A nanobody against a VRR-NUC domain protein, one substitution at a time

The target is a VRR-NUC domain-containing protein from Enterobacteriaceae, and the chain used here may be one domain of it.

Target sequence: MASVIARLEQDLAPSVHAKALTQLANKPELLKGNYEHWDQVRYFDFMHRKHREIYELLHATPNGGARSDKVGFDMKAEGQKKGYPDATLDAARGVYHGLRLELKFGKGRPTPEQLEWQQRLREQGYCYEIVVGWEMMVKMTLRYWLLEPGQSISTD

Starting nanobody, with residues numbered sequentially along the chain: QVQLQESGGGLVQPGGSLRLSCAASGFKVSLVNMGWFRQAPGKEREFVAASYPVKDTTNYADSVKGRFTISTDNAKNTVYLQMNSLNSGDTAVYYCAADKRGSDDTRNLSNYQYWGQGTQVTVSS

A model of the two together, with the target as the first chain:
């Protein structure tokens, strides 16, 4: 009983994603130059609010950003690699072992490193998709989740 | 196997209310586009209402806006159509439908792969 009540209370509190979006609403200037970041926040906020079962198997790869040379070196020394997908869904569906998603905003295009990761992951049986905009990311996530055994993802 | 079973149809007076149910199996109703369509005698099947999980929105035909409400009970895996202020123009067979591909155009009946058998709603004085 107590753990159920605590879980319900946690579910009602604003998520870190919702808190970030509130900050954006209060300071719209935070959006400029960070459109892809904010789209990823919108994606995780939506999945947390509306698709919690899926959200519990989603994970974001730490993005680069303004960091000291020391921090950047340490992350690479610990094994971080350029171009790894922005988000992972660790659920096997259809013919795949999991979903990997790269989010782009506007006319953003994949880098050579991202394309190399796409090839590697597909060869290992992962579904890797590059999507434009957080709503398309939701659509791809739901399509993936609904795959029946033996099915492949349709990008149409 | 995917199955959709409508219920709740019947005879109702003008101005009355009725709630249709669509019990689904083989998928979670919260993850797919769920739609209600209707067909009056001698007419083509037409869109009534749909849910669109990608944006967490609903769409309604102009003729039913404000009177009809689509909703879900995820625990029962059931979709409802609450119909209020019914008039004779609402007389039809009502069909529940599902689009597992999540098409953006929720109004287009050709985007729905699964259909129920239909339930008759008759509005008469």
């Amino acid at each position: 009983m107590a753990s159920v009540i605590a879980r319900l209370e946690q579910d009602l509190a604003p998520s870190v994603h919702a808190k970030a979006l509130t900050q954006l609403a209060n300071k719209p200037e935070l959006l400029k130059g960070n459109y892809e970041h904010w789209d990823q926040v919108r994606y995780f906020d939506f999945m947390h609010r509306k698709h919690r079962e899926i959200y519990e198997l989603l994970h974001a790869t730490p993005n680069g950003g303004a960091r000291s040379d020391k921090v950047g070196f340490d992350m690479k020394a610990e094994g971080q690699k350029k171009g790894y997908p922005d988000a992972t869904l660790d659920a096997a569906r259809g013919v795949y072992h999991g979903l990997r998603l790269e989010l782009k905003f506007g006319k953003g295009r994949p880098t050579p490193e991202q394309l190399e990761w796409q090839q590697r992951l597909r060869e290992q049986g992962y579904c890797y998709e590059i999507v434009v905009g957080w709503e398309m990311m939701v659509k791809m996530t739901l399509r993936y989740w609904l795959l029946e055994p033996g099915q492949s993802i349709s990008t149409d | 196997q995917v199955q959709l079973q409508e219920s709740g149809g019947g005879l109702v007076q003008p101005g009355g209310s009725l709630r249709l149910s669509c019990a689904a199996s083989g998928f979670k109703v919260s993850l797919v586009n769920m739609g209600w369509f209707r067909q009056a005698p001698g007419k083509e099947r037409e869109f009534v209402a749909a849910s669109y999980p990608v944006k967490d929105t609903t769409n309604y035909a102009d003729s039913v806006k404000g009177r009809f409400t689509i909703s879900t009970d995820n625990a029962k895996n059931t979709v409802y159509l609450q119909m209020n202020s019914l008039n004779s123009g609402d007389t039809a067979v009502y069909y529940c439908a599902a689009d597992k591909r999540g098409s953006d155009d929720t109004r287009n009946l050709s985007n729905y792969q699964y259909w129920g058998q239909g339930t008759q709603v008759t509005v008469s004085s």

Everything below, the structures as well as the verdicts on which variant binds better or worse, comes from computation, and no experiment has checked any of it.

The first step is P53A, in the CDR2 loop of the nanobody. It is predicted to bind better than the starting design. P53 makes only light contact with the target's F46, H51 and L142. A53 is just as modest a neighbor, still touching F46 and L142 but no longer H51. Elsewhere, the binder's V32 loosens its packing against the target's L146. Nothing in these contacts accounts for the gain. One possible reason is that alanine, being smaller than proline, sits more easily in this spot. A53 is carried forward, and the design that holds it becomes the template.

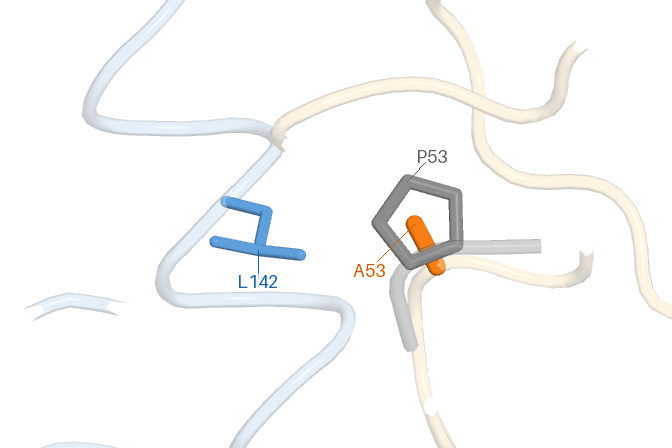
The P53A substitution in close-up, with the old side chain in gray, the new one in orange and the target's L142 in blue. Here and below, any dashes link polar atoms that lie close in one sampled model; the discussion ignores those that don't recur across predictions.

Next comes D56S, also in CDR2. This variant scores far below the template. In the template, D56 packs against the target's F46 and K50 and forms a salt bridge with K50. With S56, the prediction no longer settles on a dependable placement for the nanobody, so there are no new contacts to read. The likely reason is charge: serine is polar but neutral, so it cannot pair with the positive K50 as aspartate does. The template keeps D56.

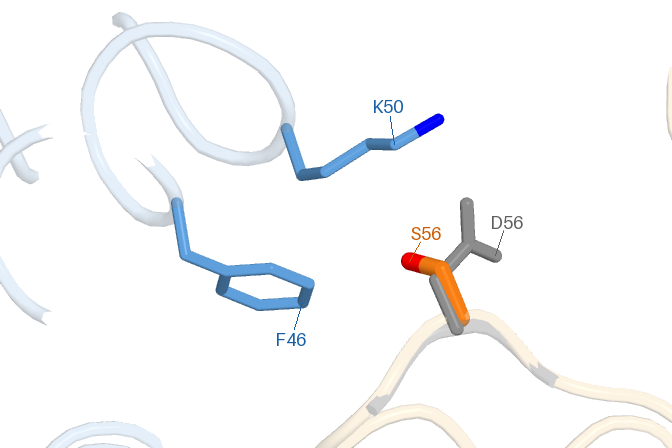
The D56S substitution beside the target's F46 and K50.

The third step makes two substitutions together, A53E in CDR2 and D104V in CDR3. The pair is predicted to impair binding severely. A53 lies lightly against the target's F46 and L142, while D104 holds a salt bridge with the target's K139. Once both are changed, the model offers no trustworthy pose. Valine has no charge, so the bridge to K139 cannot survive, and that probably contributes. Whether E53 does harm of its own cannot be told from this pair. Neither substitution is kept.

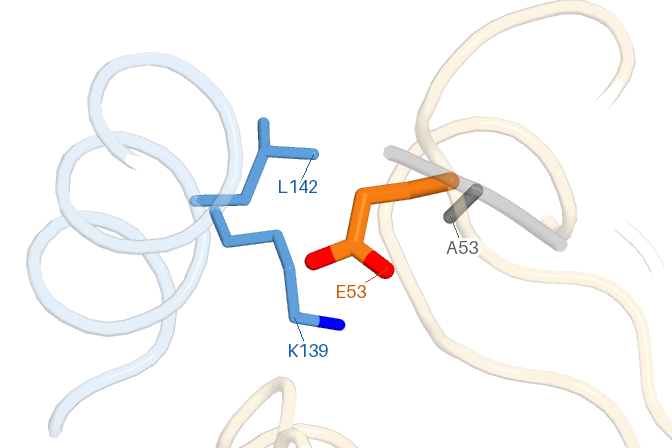
The A53E substitution, drawn with the target's K139 and L142.

Another pair follows: V32T in CDR1 and V54M in CDR2. Together they are predicted to bind much worse than the template. V32 has only a slight contact with the target's L146, but V54 packs against E135, V138 and K139 on a target helix. The double variant loses any well-defined position on the target. Judging by the contacts, V54 had more to lose than V32, yet the two were changed at once, so the blame cannot be assigned. Methionine is nonpolar like valine, but longer and more flexible, and may not fill the same space. Both valines stay.

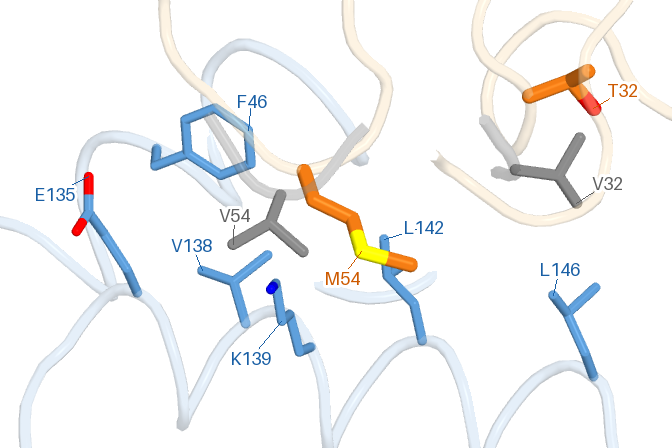
The V54M and V32T substitutions, with the target's F46, E135, V138, K139, L142 and L146.

The next step is L31F, in CDR1. It scores far below the template. L31 packs against the target's W145 and L146, a greasy patch where an aromatic ring might look at home. With F31, however, the computed complex has no reliable arrangement. Phenylalanine is as hydrophobic as the site seems to ask for, so the trouble may lie in its bulk and rigid ring, although the contacts cannot confirm that. L31 remains in the template.

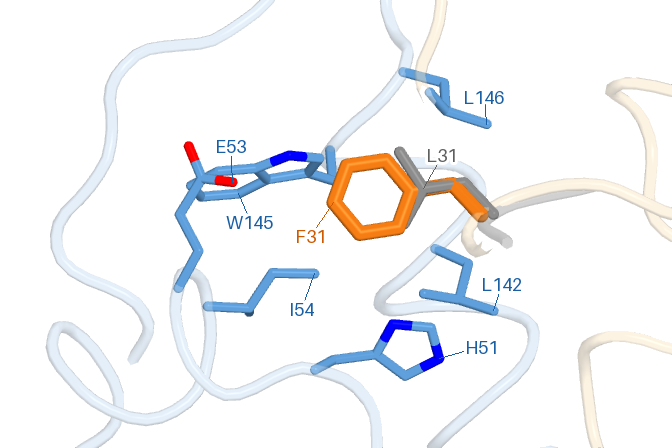
The L31F substitution near the target's H51, E53, I54, L142, W145 and L146.

L31F now returns alongside D56F in CDR2. The combination is predicted to bind far worse than the template. In the template, L31 rests on the target's W145 and L146, and D56 packs on F46 and K50 while bridging to K50. With two phenylalanines in their place, no dependable pose emerges. F56 could in principle still pack against F46, but it has no charge to offer K50, which is a plausible part of the loss. L31F was already harmful by itself in the predictions, so this step does not isolate what F56 does. The template is unchanged.

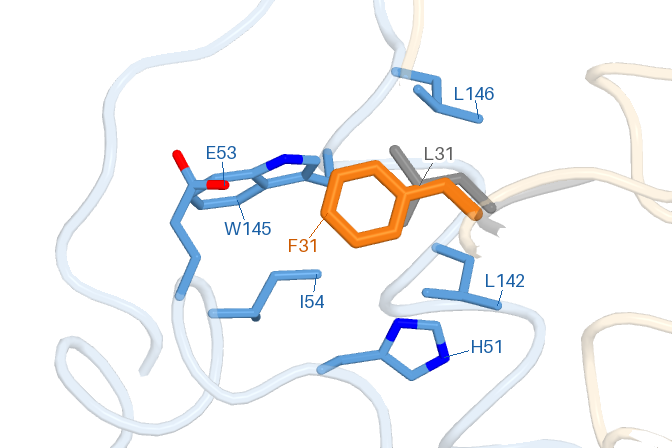
The L31F substitution from the double variant, with the target's H51, E53, I54, L142, W145 and L146.

Two neighbors in CDR1 change next, S30G and L31I. The result is predicted to impair binding severely. S30 makes only a passing contact with the target's H51, whereas L31 packs on W145 and L146. In the variant, the nanobody's placement becomes too uncertain to interpret. Isoleucine has the same size and greasiness as leucine but a different branching, so shape may matter at position 31. Glycine also tends to make a loop more flexible, and the two effects cannot be separated here. S30 and L31 both stay.

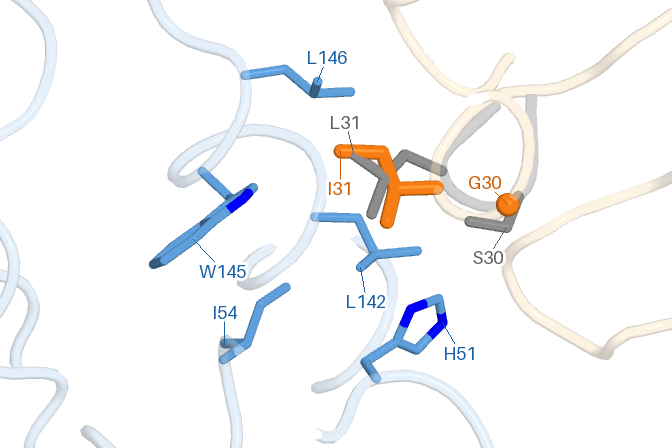
The L31I and S30G substitutions, drawn with the target's H51, I54, L142, W145 and L146.

The following step is K100Q, in CDR3. It is predicted to bind much worse. K100 forms a salt bridge with the target's E148, which lies in a loop. Glutamine is a polar side chain of fairly similar length, but it is neutral, and with Q100 the model finds no convincing pose. The inference is that the positive charge matters here, more than polarity alone. The template keeps K100.

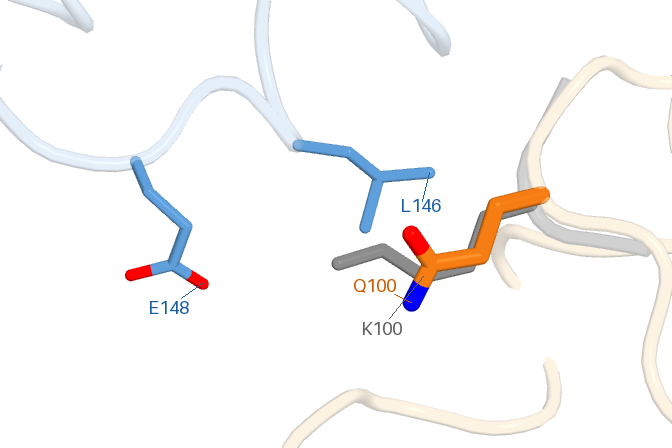
The K100Q substitution beside the target's L146 and E148.

Now L31M in CDR1 and R101L in CDR3 are made together. This pair scores above the template. L31 packs on the target's W145 and L146; M31 keeps both and adds I54 and L142. At position 101, the hydrogen bond from the binder's backbone to the target's R143 is retained, and the leucine side chain now packs on R143 as well. The binder's K100 also gains a hydrogen bond to the backbone of the target's L146. Methionine's length and flexibility probably help it reach more of the greasy patch, while leucine removes a positive charge that sat close to the positive R143. How much each substitution contributes is not settled by this step. M31 and L101 are both carried forward into the new template.

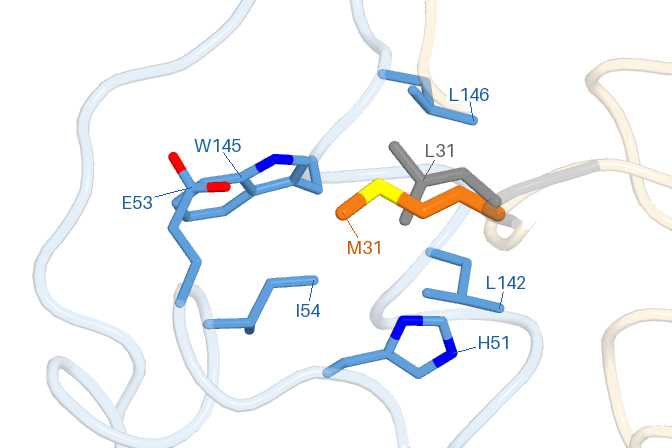
The L31M substitution, with the target's H51, E53, I54, L142, W145 and L146.

The next step returns to CDR2 with A53T. It is predicted to bind worse than the template, by a clear margin but without the collapse in confidence seen in other variants. A53 lightly touches the target's F46 and L142. T53 keeps those light contacts and adds another to H51, so a simple contact count would not foresee the loss. Threonine is bulkier and more polar than alanine, and this spot may favor something small. A53 stays.

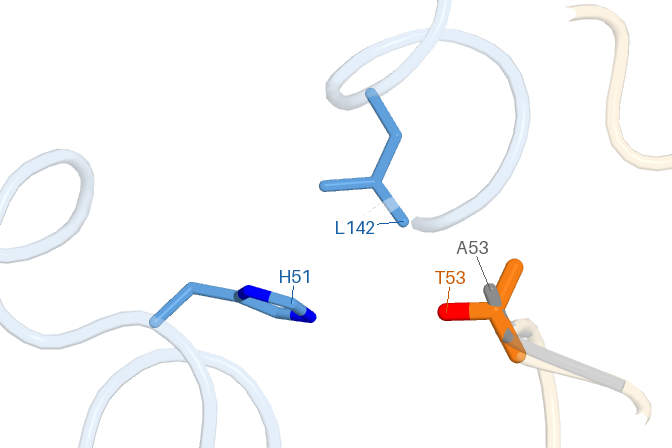
The A53T substitution near the target's H51 and L142.

In CDR3, the substitution is G102D. It scores far below the template. G102 has only a faint contact with the target's K139. An aspartate near a lysine sounds attractive on charge grounds, yet with D102 the predicted complex loses its definition. The contacts do not explain why. What can be said is that opposite charge by itself is not enough to make this substitution work in the model. G102 is retained.

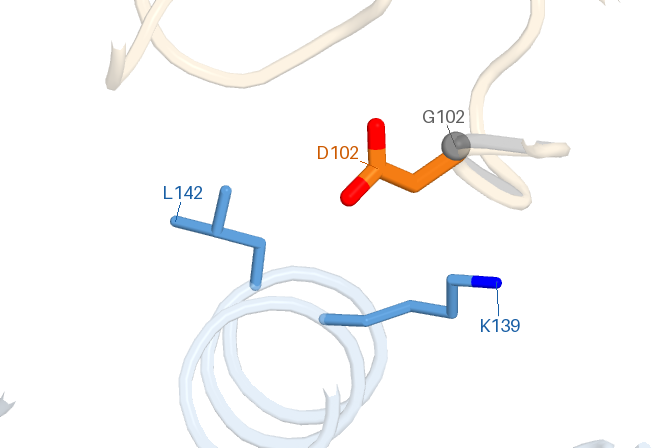
The G102D substitution laid onto the earlier design's pose, with the target's K139 and L142.

K100Y comes next, in the same loop. It is predicted to impair binding severely. In the current template, K100 does three things: it bridges to the target's E148, its side chain hydrogen-bonds to the backbone of L146, and it packs on L146. Tyrosine is large, aromatic and able to form hydrogen bonds, but it lacks lysine's positive charge. No reliable pose is found with Y100, which fits the idea that E148 wants a charged partner. The lysine stays.

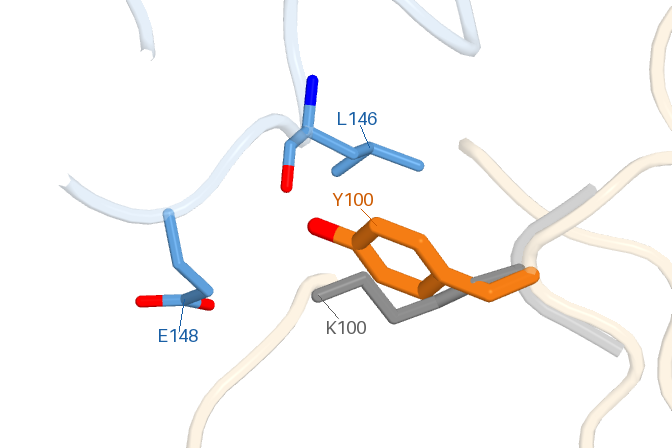
The K100Y substitution laid onto the earlier design's pose, beside the target's L146 and E148.

The same position is then given a greasy side chain, K100I. This, too, is predicted to bind far worse than the template. Isoleucine might pack against the target's L146, but its side chain can neither pair with the charge on E148 nor form the hydrogen bond to the backbone of L146. The model again fails to place the nanobody with confidence. Losing those polar interactions is the likely reason. K100 remains.

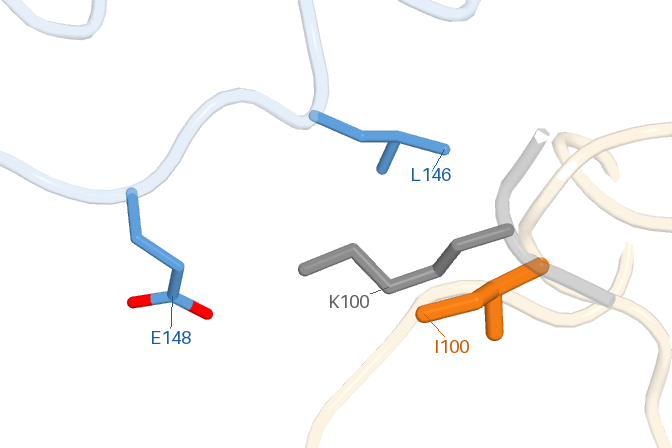
The K100I substitution, drawn with the target's L146 and E148.

Two substitutions arrive together in the next step, D56K in CDR2 and L101F in CDR3. The variant scores far below the template. D56 packs on the target's F46 and K50 and bridges to K50; L101 packs on R143, with its backbone hydrogen-bonded to the same residue. Neither set of contacts can be followed into the variant, whose pose is not dependable. Lysine at 56 would set a positive charge against the positive K50, which is probably unfavorable. What F101 does by itself remains unknown. D56 and L101 are both kept.

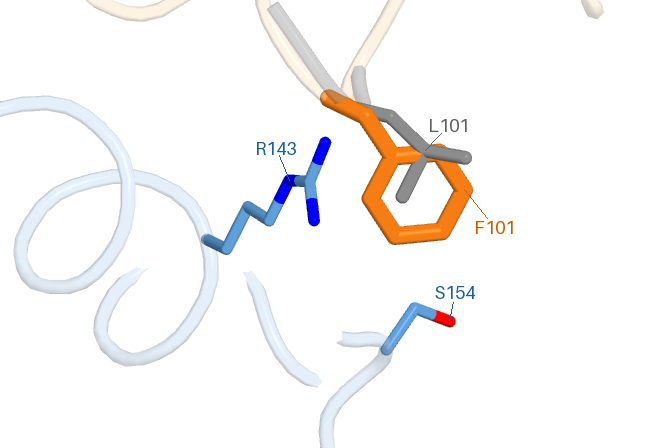
The L101F substitution laid onto the earlier design's pose, with the target's R143 and S154.

D104V, seen earlier as half of a pair, is now made alone in CDR3. It is predicted to bind much worse than the template. D104 forms a salt bridge with the target's K139, and V104 keeps no lasting contact with the target at all. The natural inference is that uncharged valine gives K139 nothing to pair with. This also shows that D104V is damaging in the predictions without any help from A53E, whose own effect is still open. D104 stays.

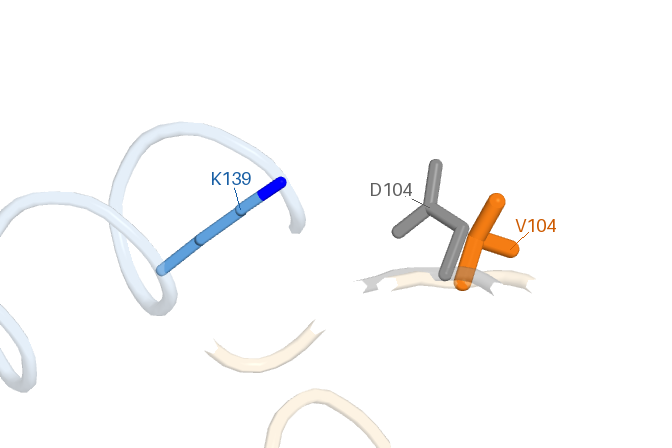
The D104V substitution beside the target's K139.

The next step is V54S, in CDR2. It is predicted to impair binding severely. V54 packs on the target's E135, V138 and K139, and with S54 no clear binding arrangement remains. Serine is smaller and more polar than valine, so it probably cannot supply the same nonpolar packing, especially against V138. Unlike the earlier change to methionine, this one is made alone, so the predicted loss belongs to position 54. The valine is retained.

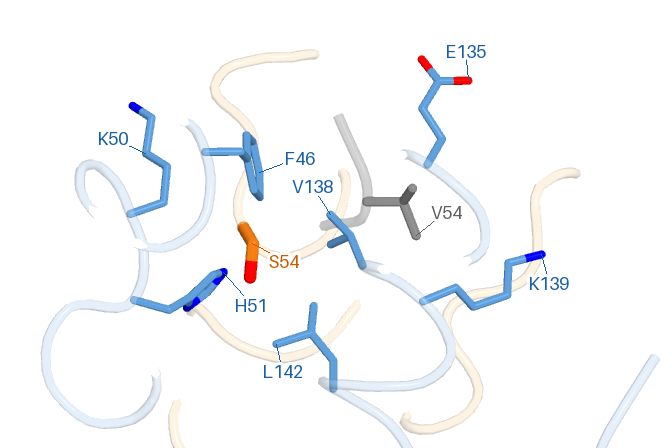
The V54S substitution laid onto the earlier design's pose, with the target's F46, K50, H51, E135, V138, K139 and L142.

M31L then restores the original CDR1 leucine while leaving L101 in place. It scores far below the template. L31 still packs on the target's W145 and L146, but the contacts M31 made with I54 and L142 disappear, and so does the hydrogen bond from the binder's K100 to the backbone of L146. Leucine's shorter side chain is a reasonable explanation for the reduced reach. The step also isolates methionine's role: with L101 present, M31 matters a great deal to the prediction. M31 is kept.

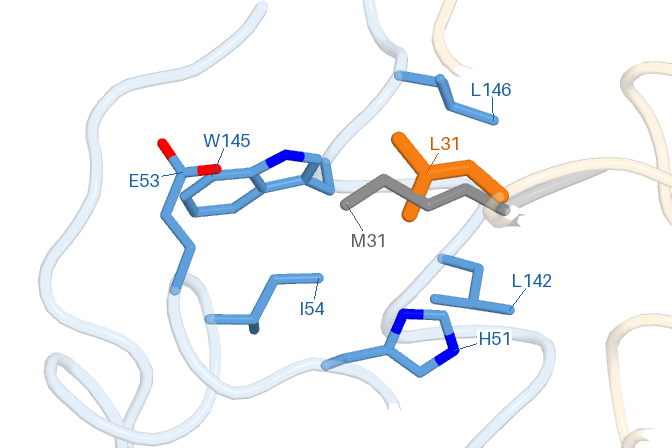
The M31L substitution, drawn with the target's H51, E53, I54, L142, W145 and L146.

Finally, G102Q is made in CDR3. It is predicted to bind better than the template. G102 only grazes the target's K139, whereas Q102 packs on it, and the binder's backbone at this position now hydrogen-bonds to K139 too. That hydrogen bond does not come from the glutamine side chain itself. A longer side chain gives K139 more to pack against, which may be why the substitution helps. Q102 is carried forward.

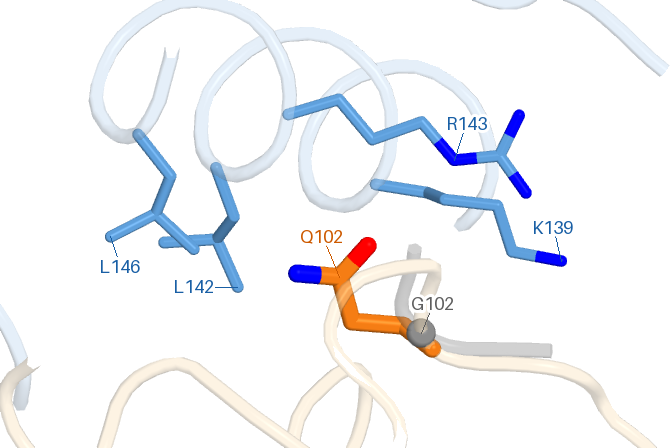
The G102Q substitution with the target's K139, L142, R143 and L146.

This last variant is the best of the series, and it is predicted to bind far better than the starting design. It differs from the start by four substitutions: L31M, P53A, R101L and G102Q.

Final design: QVQLQESGGGLVQPGGSLRLSCAASGFKVSMVNMGWFRQAPGKEREFVAASYAVKDTTNYADSVKGRFTISTDNAKNTVYLQMNSLNSGDTAVYYCAADKLQSDDTRNLSNYQYWGQGTQVTVSS

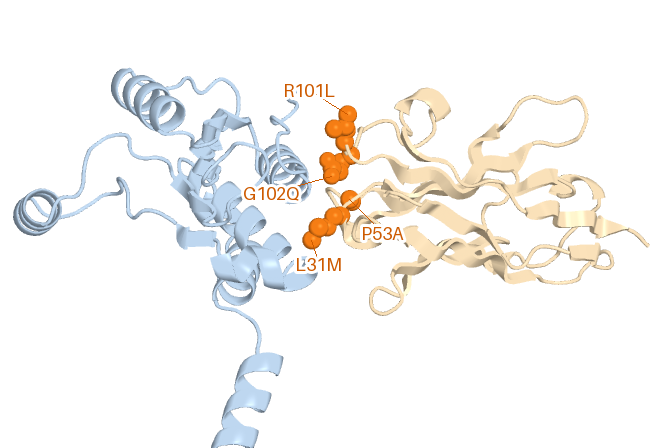
The whole final complex, with the target in pale blue, the binder in pale orange and the side chains that differ from the start as orange spheres.

What does this target want from a binder? The predictions favor charged side chains in a few exact places. Position 56 should be negative, to meet the target's K50: serine alone scores far lower, and phenylalanine and lysine fail too, though each came with another substitution. Position 104 should also be negative, facing K139. Position 100 should be a lysine, facing E148, since neutral glutamine, tyrosine and isoleucine are each predicted to be much worse. The binder's K28 and K55 form salt bridges with the target's E53 and E135, but they were never varied, so keeping them is prudent rather than tested.

Between these charges, the target favors well-fitted nonpolar contacts. Position 31 does best with methionine, which reaches I54, L142, W145 and L146. Leucine and phenylalanine fall well short, and isoleucine does so in company with S30G. Position 54 favors valine against E135, V138 and K139; serine is predicted to be poor, and methionine is doubtful because it was tried only with V32T. Position 101 carries leucine against R143, but its separate benefit over arginine was never isolated.

Two positions call for more restraint. Position 53 favors small alanine over proline or threonine, with glutamate unresolved. Position 102 favors glutamine over glycine, while aspartate is predicted to be harmful despite the nearby lysine. The things to avoid, then, are removing a charge that already has a partner, assuming that any greasy side chain will suit a greasy patch, and adding a charge merely because an opposite one lies nearby.